Side-chain replacements in a minibinder against a HicA family toxin

A surface that mixes arginines and histidines with small hydrophobic patches poses a chemical problem: a partner must cover the nonpolar atoms while compensating polar groups for the water they lose. The target here, a HicA family toxin from a type II toxin-antitoxin system, presented such a surface to an 80-residue helical minibinder.

Target sequence: MLRPADPRKVVRVLSDLGFSCTRKRGSHLIMQHPDGRTTVIPFHSGEEIQRGLLRSIINDVGIDKDVFVSLLQGE

Starting binder sequence: GEDEEAAADARLMYMAFQNELDDVIDNDGGRMSPKAKRILIRELRELLALVEEYAHAMPEADQIIAWARRVIERLERELQ

Structure prediction before any mutation:
């Protein structure tokens, strides 16, 4: 089930998938993959990323929601 | 170049906001706390600043600006 997530974990998962932070726009991290995929993460200390934004990130990444959730929960 | 990159970043931010707000609108049980509303207003102002700076590279700039201002006004009213 998709739940609010710690932005540090989201960044970790994206990094594991080959994305890296290439620039910032204010509080927004632009995360890019060498194949051209790009997504955006608003990074605020102590604030979770909500379900709607997580769906947007998952769509940008282009993988199965359940796989992404599993990666967020993985250690 | 820099103009095209900034415009692309702004579009990404805009699409992300639309998805987040559609979830809130479609789901009354997904109410935002006052703190979350203030954070979102700040983030929308970051989008506005970026779009305004690079409006010459963005044919949709006026539409995004109008949308973001309307959302900010709505969130500010909810915080009253």
């Amino acid at each position: 089930m998709l739940r609010p997530a710690d932005p540090r974990k989201v960044v970790r998962v994206l990094s594991d998938l080959g994305f890296s932070c290439t620039r910032k726009r204010g509080s927004h991290l632009i995360m890019q993959h060498p194949d051209g995929r790009t997504t955006v993460i608003p990074f605020h200390s102590g604030e979770e990323i909500q379900r709607g934004l997580l769906r947007s990130i998952i769509n940008d990444v282009g993988i199965d929601k359940d796989v992404f959730v599993s990666l967020l929960q993985g250690e | 170049g820099e103009d095209e990159e900034a415009a692309a970043d702004a579009r990404l931010m805009y699409m992300a906001f639309q998805n987040e707000l559609d979830d809130v609108i479609d789901n009354d049980g997904g109410r935002m706390s006052p703190k979350a509303k203030r954070i979102l207003i700040r983030e929308l102002r970051e989008l506005l600043a970026l779009v305004e700076e690079y409006a010459h590279a963005m044919p949709e700039a006026d539409q995004i600006i109008a949308w973001a201002r309307r959302v900010i006004e709505r969130l500010e009213r909810e915080l009253q």

Every structure and binding outcome below came from computation rather than experiment. Each mutant was made by replacing binder residues in the best design so far, and was compared with that design.

1. Aspartate 22 to arginine, with asparagine 27 to glutamate, had a neutral predicted effect on binding. Binder Glu27 formed salt bridges with target Arg51 and Arg55, where asparagine had only grazed Arg51, while position 22 found no lasting partner in either form. The added ion pairs brought no evident gain, and neither replacement was kept.

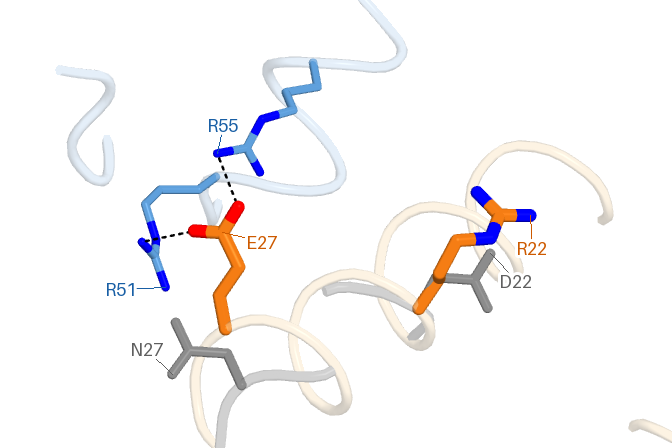
Asparagine 27 to glutamate and aspartate 22 to arginine, with old side chains in gray, new ones in orange, and target Arg51 and Arg55 in blue. Throughout, dashed lines are the polar contacts of just the one model drawn; the description keeps to bonds found in a majority of the models.

2. After methionine 13 to valine and glutamate 43 to threonine, predicted binding was reduced. Valine kept methionine's contact with target His28 but lost Arg25. Threonine gave up glutamate's contacts with target His28, Pro42 and His44. Both side chains may have been too short, although their effects could not be separated.

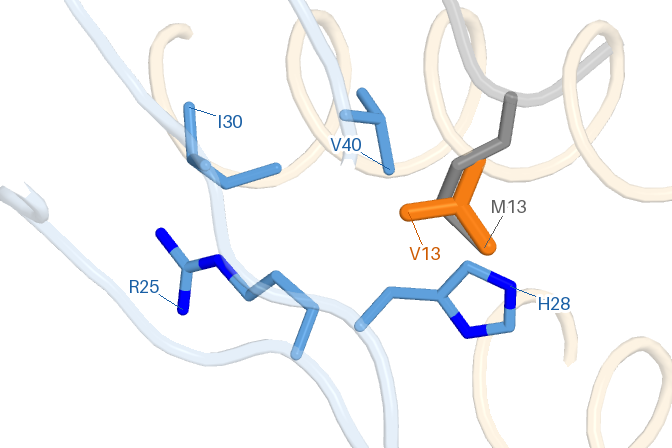
Methionine 13 to valine, with target Arg25, His28, Ile30 and Val40.

3. What alanine 16 to phenylalanine did was weaken modelled binding. Alanine had lain just within reach of target Val40, Leu53 and Ser56, and the ring pressed against all three and Ile57. However, binder Asn19 lost its hydrogen bond to target Ser56, suggesting that the added bulk disturbed its neighbors.

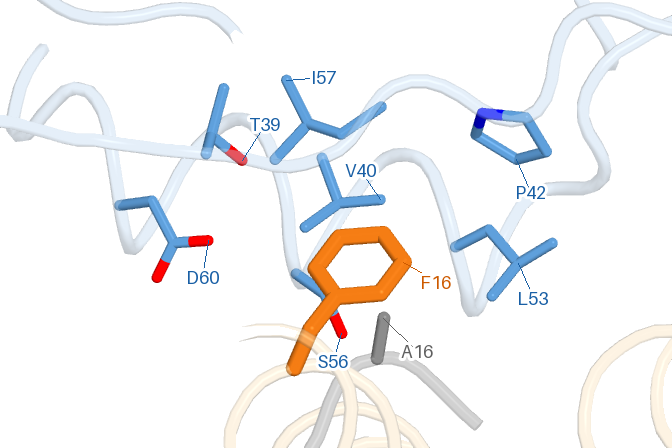
Alanine 16 to phenylalanine, among target residues including Val40, Leu53, Ser56 and Ile57.

4. Aspartate 9 to glutamate, with glutamate 46 to leucine, was strongly unfavorable for predicted binding. Position 9 kept its salt bridges to target Arg23 and Arg25, but leucine could not reproduce glutamate's hydrogen bonds to target Ser27 and His28. The whole binder also shifted on the target.

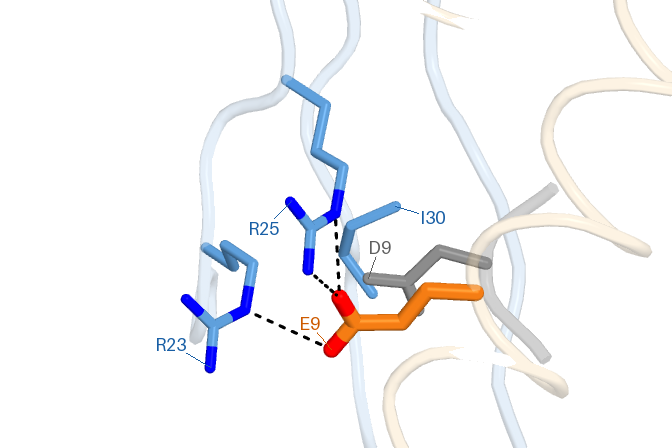
Aspartate 9 to glutamate, with target Arg23, Arg25 and Ile30.

5. After alanine 6 to glutamine, computed binding fell sharply. Glutamine made a hydrogen bond to target Arg25, which alanine had scarcely reached, but binder Glu5 lost its salbridge to that arginine, and packing against target Thr39 and Ser56 suffered. The new bond apparently cost more than it returned.

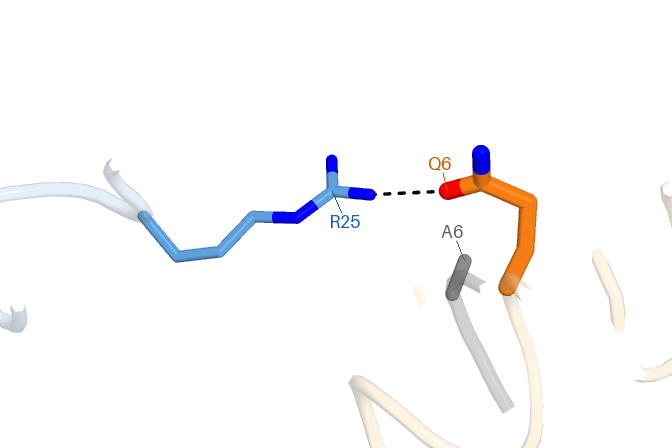
Alanine 6 to glutamine, beside target Arg25.

6. Changing aspartate 23 to leucine reduced predicted binding. Leucine stayed against target Gly52 and added contact with Arg51, but forfeited the salt bridge to Arg55. Losing that arginine as a partner probably outweighed the extra packing.

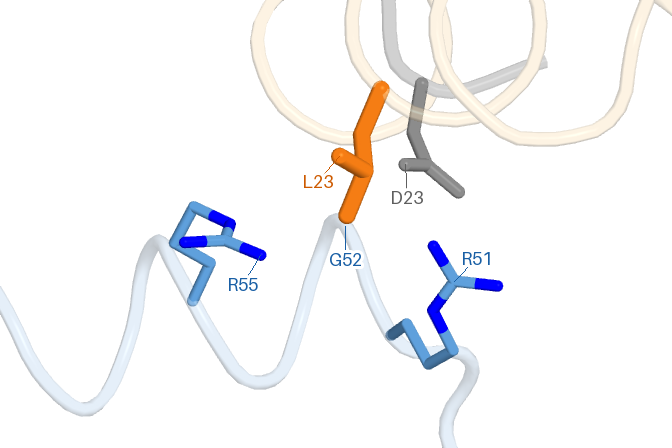
Aspartate 23 to leucine, with target Arg51, Gly52 and Arg55.

7. Glutamate 20 to aspartate was unfavorable for modelled binding. Glutamate had brushed target Gln50, Gly52 and Leu53, whereas aspartate rested against Leu53. These contacts did not explain the decline, though aspartate's lower helix propensity may have contributed.

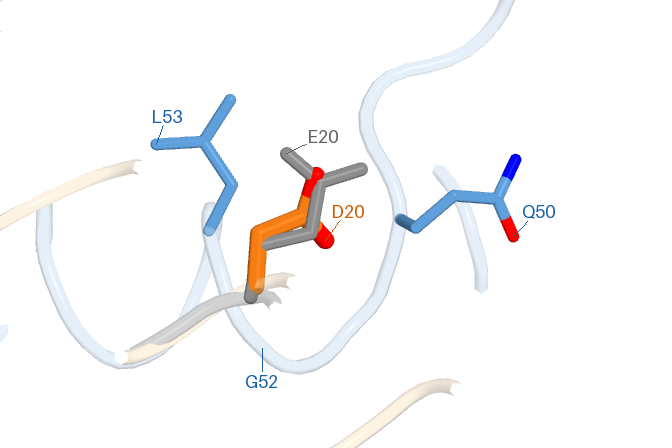
Glutamate 20 to aspartate, with target Gln50, Gly52 and Leu53.

8. After alanine 16 to threonine and lysine 35 to glutamate, binding was expected to be weaker. Threonine made firmer contact with target Val40 and Leu53, while the charge reversal removed a salt bridge to target Glu47. Either the lost ion pair or a β-branched residue within the helix could have been responsible.

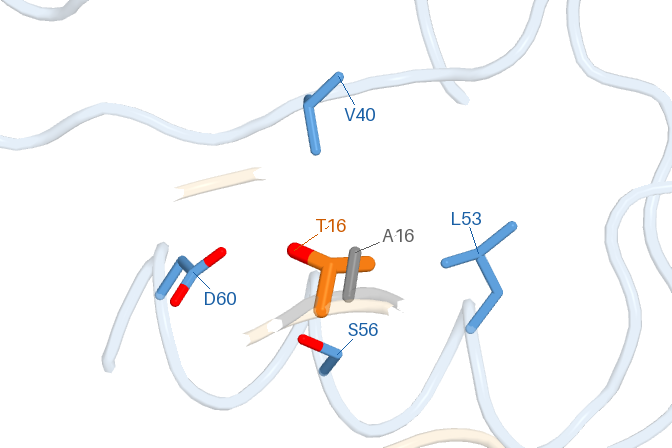
Alanine 16 to threonine, with target Val40, Leu53, Ser56 and Asp60.

9. What leucine 50 to asparagine did was greatly reduce predicted binding. Leucine had lain against target Arg25, which asparagine hardly touched, and binder Met13 lost contact with that arginine too. An arginine has a hydrocarbon stem, and this one seemed to benefit from nonpolar cover.

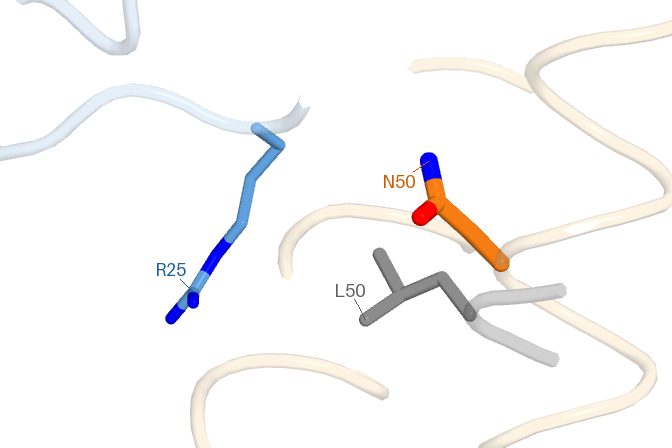
Leucine 50 to asparagine, beside target Arg25.

10. Glutamate 43 to asparagine was favorable for predicted binding. Asparagine retained contact with target His28 but gave up Pro42 and His44, including a hydrogen bond to the latter. Binder Arg42 now settled against target His44 and took over the salt bridge to target Glu47 from binder Lys35. The smaller, neutral amide may have permitted this rearrangement. This mutant displaced the starting sequence as the best design so far.

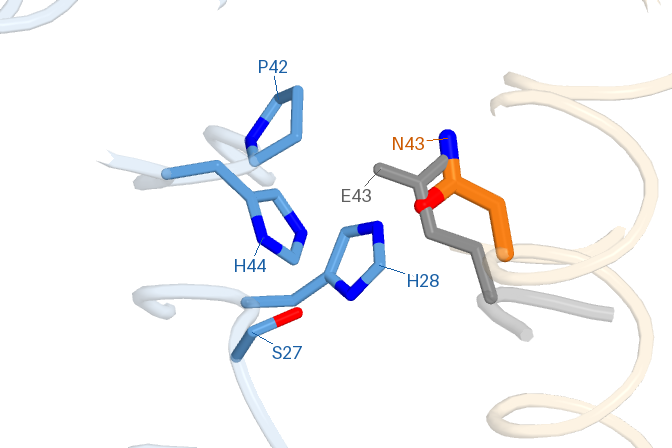
Glutamate 43 to asparagine, with target Ser27, His28, Pro42 and His44.

11. After asparagine 27 to aspartate and lysine 35 to glycine, computed binding was reduced. Binder Asp27 turned a faint contact with target Arg55 into a salt bridge, but binder Asp23 lost its bridge to target Arg51. Glycine dropped only a glancing contact with target Gly46, although it may also have loosened the binder's second helix.

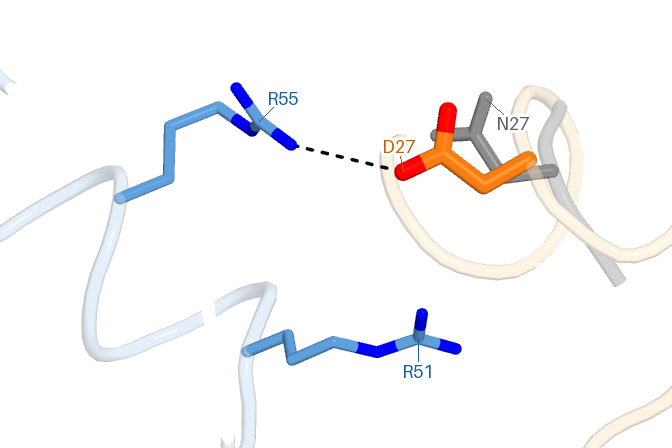
Asparagine 27 to aspartate, with target Arg51 and Arg55.

12. Changing glutamate 5 to tyrosine left predicted binding about as it was. Both side chains leaned on target Arg23, suggesting that this contact did not require a negative charge. Glutamate was retained.

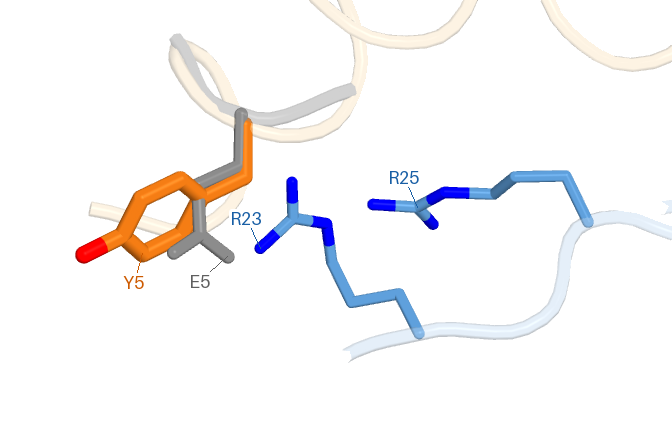
Glutamate 5 to tyrosine, with target Arg23 and Arg25.

13. Asparagine 27 to histidine was neutral for modelled binding. The ring rested on target Arg51, where asparagine had only skimmed Arg51 and Arg55. Closer contact here again brought no clear advantage, and the replacement was not kept.

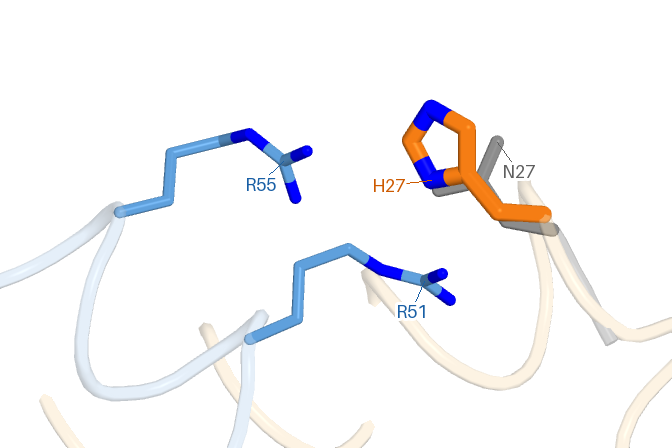
Asparagine 27 to histidine, with target Arg51 and Arg55.

14. After aspartate 9 to glutamate alone, predicted binding was greatly reduced. The salt bridges to target Arg23 and Arg25 survived, but binder positions 5 and 9 no longer packed against Arg23, and binder Leu12 lost target Thr39. Since the charge was unchanged, the extra methylene probably spoiled a close fit, as it may have in mutant 4.

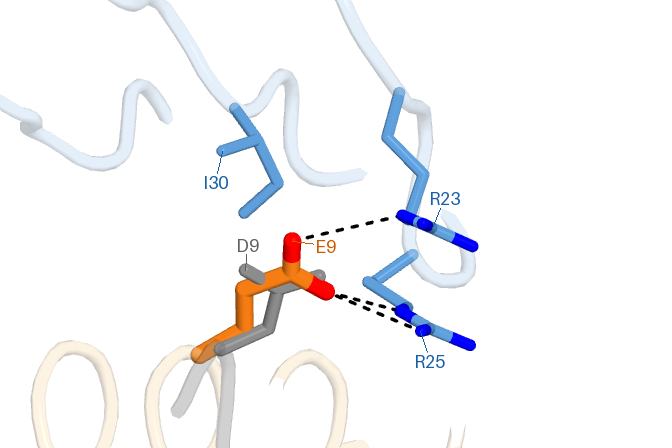
Aspartate 9 to glutamate, beside target Arg23, Arg25 and Ile30.

15. What phenylalanine 17 to tyrosine did was boost computed binding. The ring stayed against target His28, gained a hydrogen bond to it and also reached target Leu53. The hydroxyl evidently supplied a polar partner without sacrificing aromatic packing. Tyr17 joined Asn43 in the best design so far.

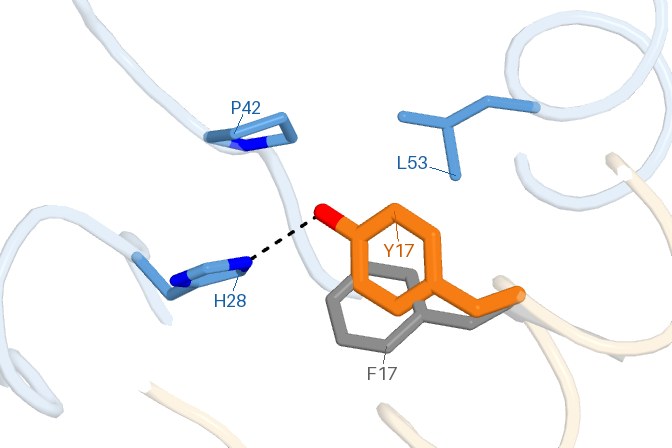
Phenylalanine 17 to tyrosine, with target His28, Pro42 and Leu53.

16. Methionine 15 to arginine, with aspartate 23 to phenylalanine, was favorable for predicted binding. Arginine formed a salt bridge to target Asp60, where methionine had lacked a stable partner. Phenylalanine surrendered salt bridges to target Arg51 and Arg55 but lay across both residues and Gly52, whereas the earlier leucine had missed Arg55. Either replacement could have produced the gain, and both were carried forward.

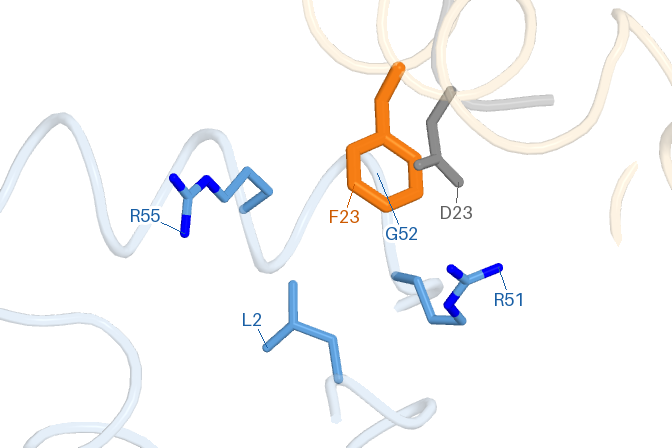
Aspartate 23 to phenylalanine, with target Leu2, Arg51, Gly52 and Arg55.

17. After alanine 16 to threonine and glutamate 20 to phenylalanine, predicted binding was essentially unchanged. Threonine sat more firmly on target Val40, and phenylalanine met target Gly52 and Leu53 as glutamate had. Packing lost elsewhere, at target Ile30, Gln50 and Ser56, may have offset any benefit. Neither replacement was kept.

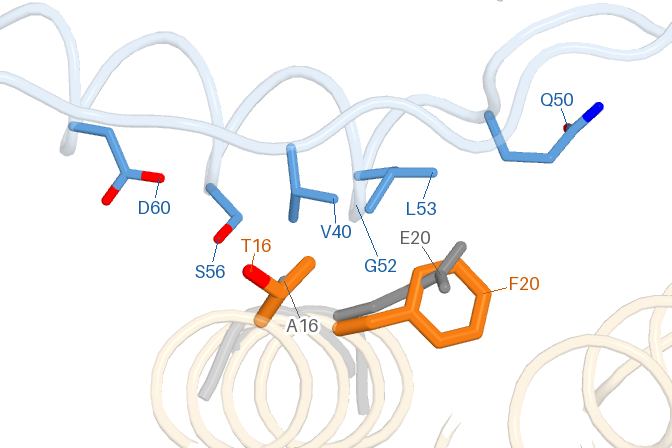
Glutamate 20 to phenylalanine and alanine 16 to threonine, among target residues including Val40, Gly52, Leu53 and Ser56.

The best design overall was mutant 16, which differed from the start at binder Arg15, Tyr17, Phe23 and Asn43. It was predicted to bind far better than the starting design, and its interface was modelled with confidence.

Final binder sequence: GEDEEAAADARLMYRAYQNELDFVIDNDGGRMSPKAKRILIRNLRELLALVEEYAHAMPEADQIIAWARRVIERLERELQ

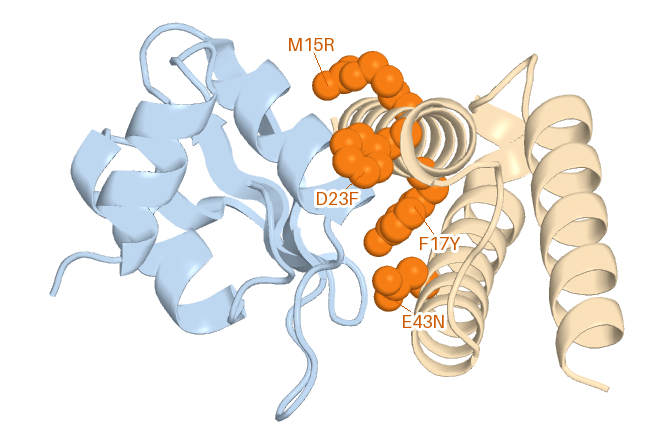
The final complex, with the target in pale blue, the binder in pale orange and side chains that differ from the start as orange spheres.

The predictions favored a binder that met target Arg23 and Arg25 with a short carboxylate at position 9 and covered Arg25 with leucine at 50. Binder Leu12 and Met13 supplied nonpolar contact to the target strands around Val40. Target His28 was best surrounded by an aromatic hydroxyl at binder position 17, a small amide at 43 and a hydrogen-bonding glutamate at 46, while binder Arg42 engaged target His44 and Glu47. Along the target helix, binder Asn19 bonded to target Ser56, and arginine at 15 and phenylalanine at 23 were favored as a pair.

The predictions disfavored a longer acid at binder position 9, glutamine at 6, a bulky ring at 16, aspartate at 20, leucine at 23 and asparagine at 50. Added contacts at position 27 offered no evident benefit, and a new contact anywhere had to be weighed against those it displaced.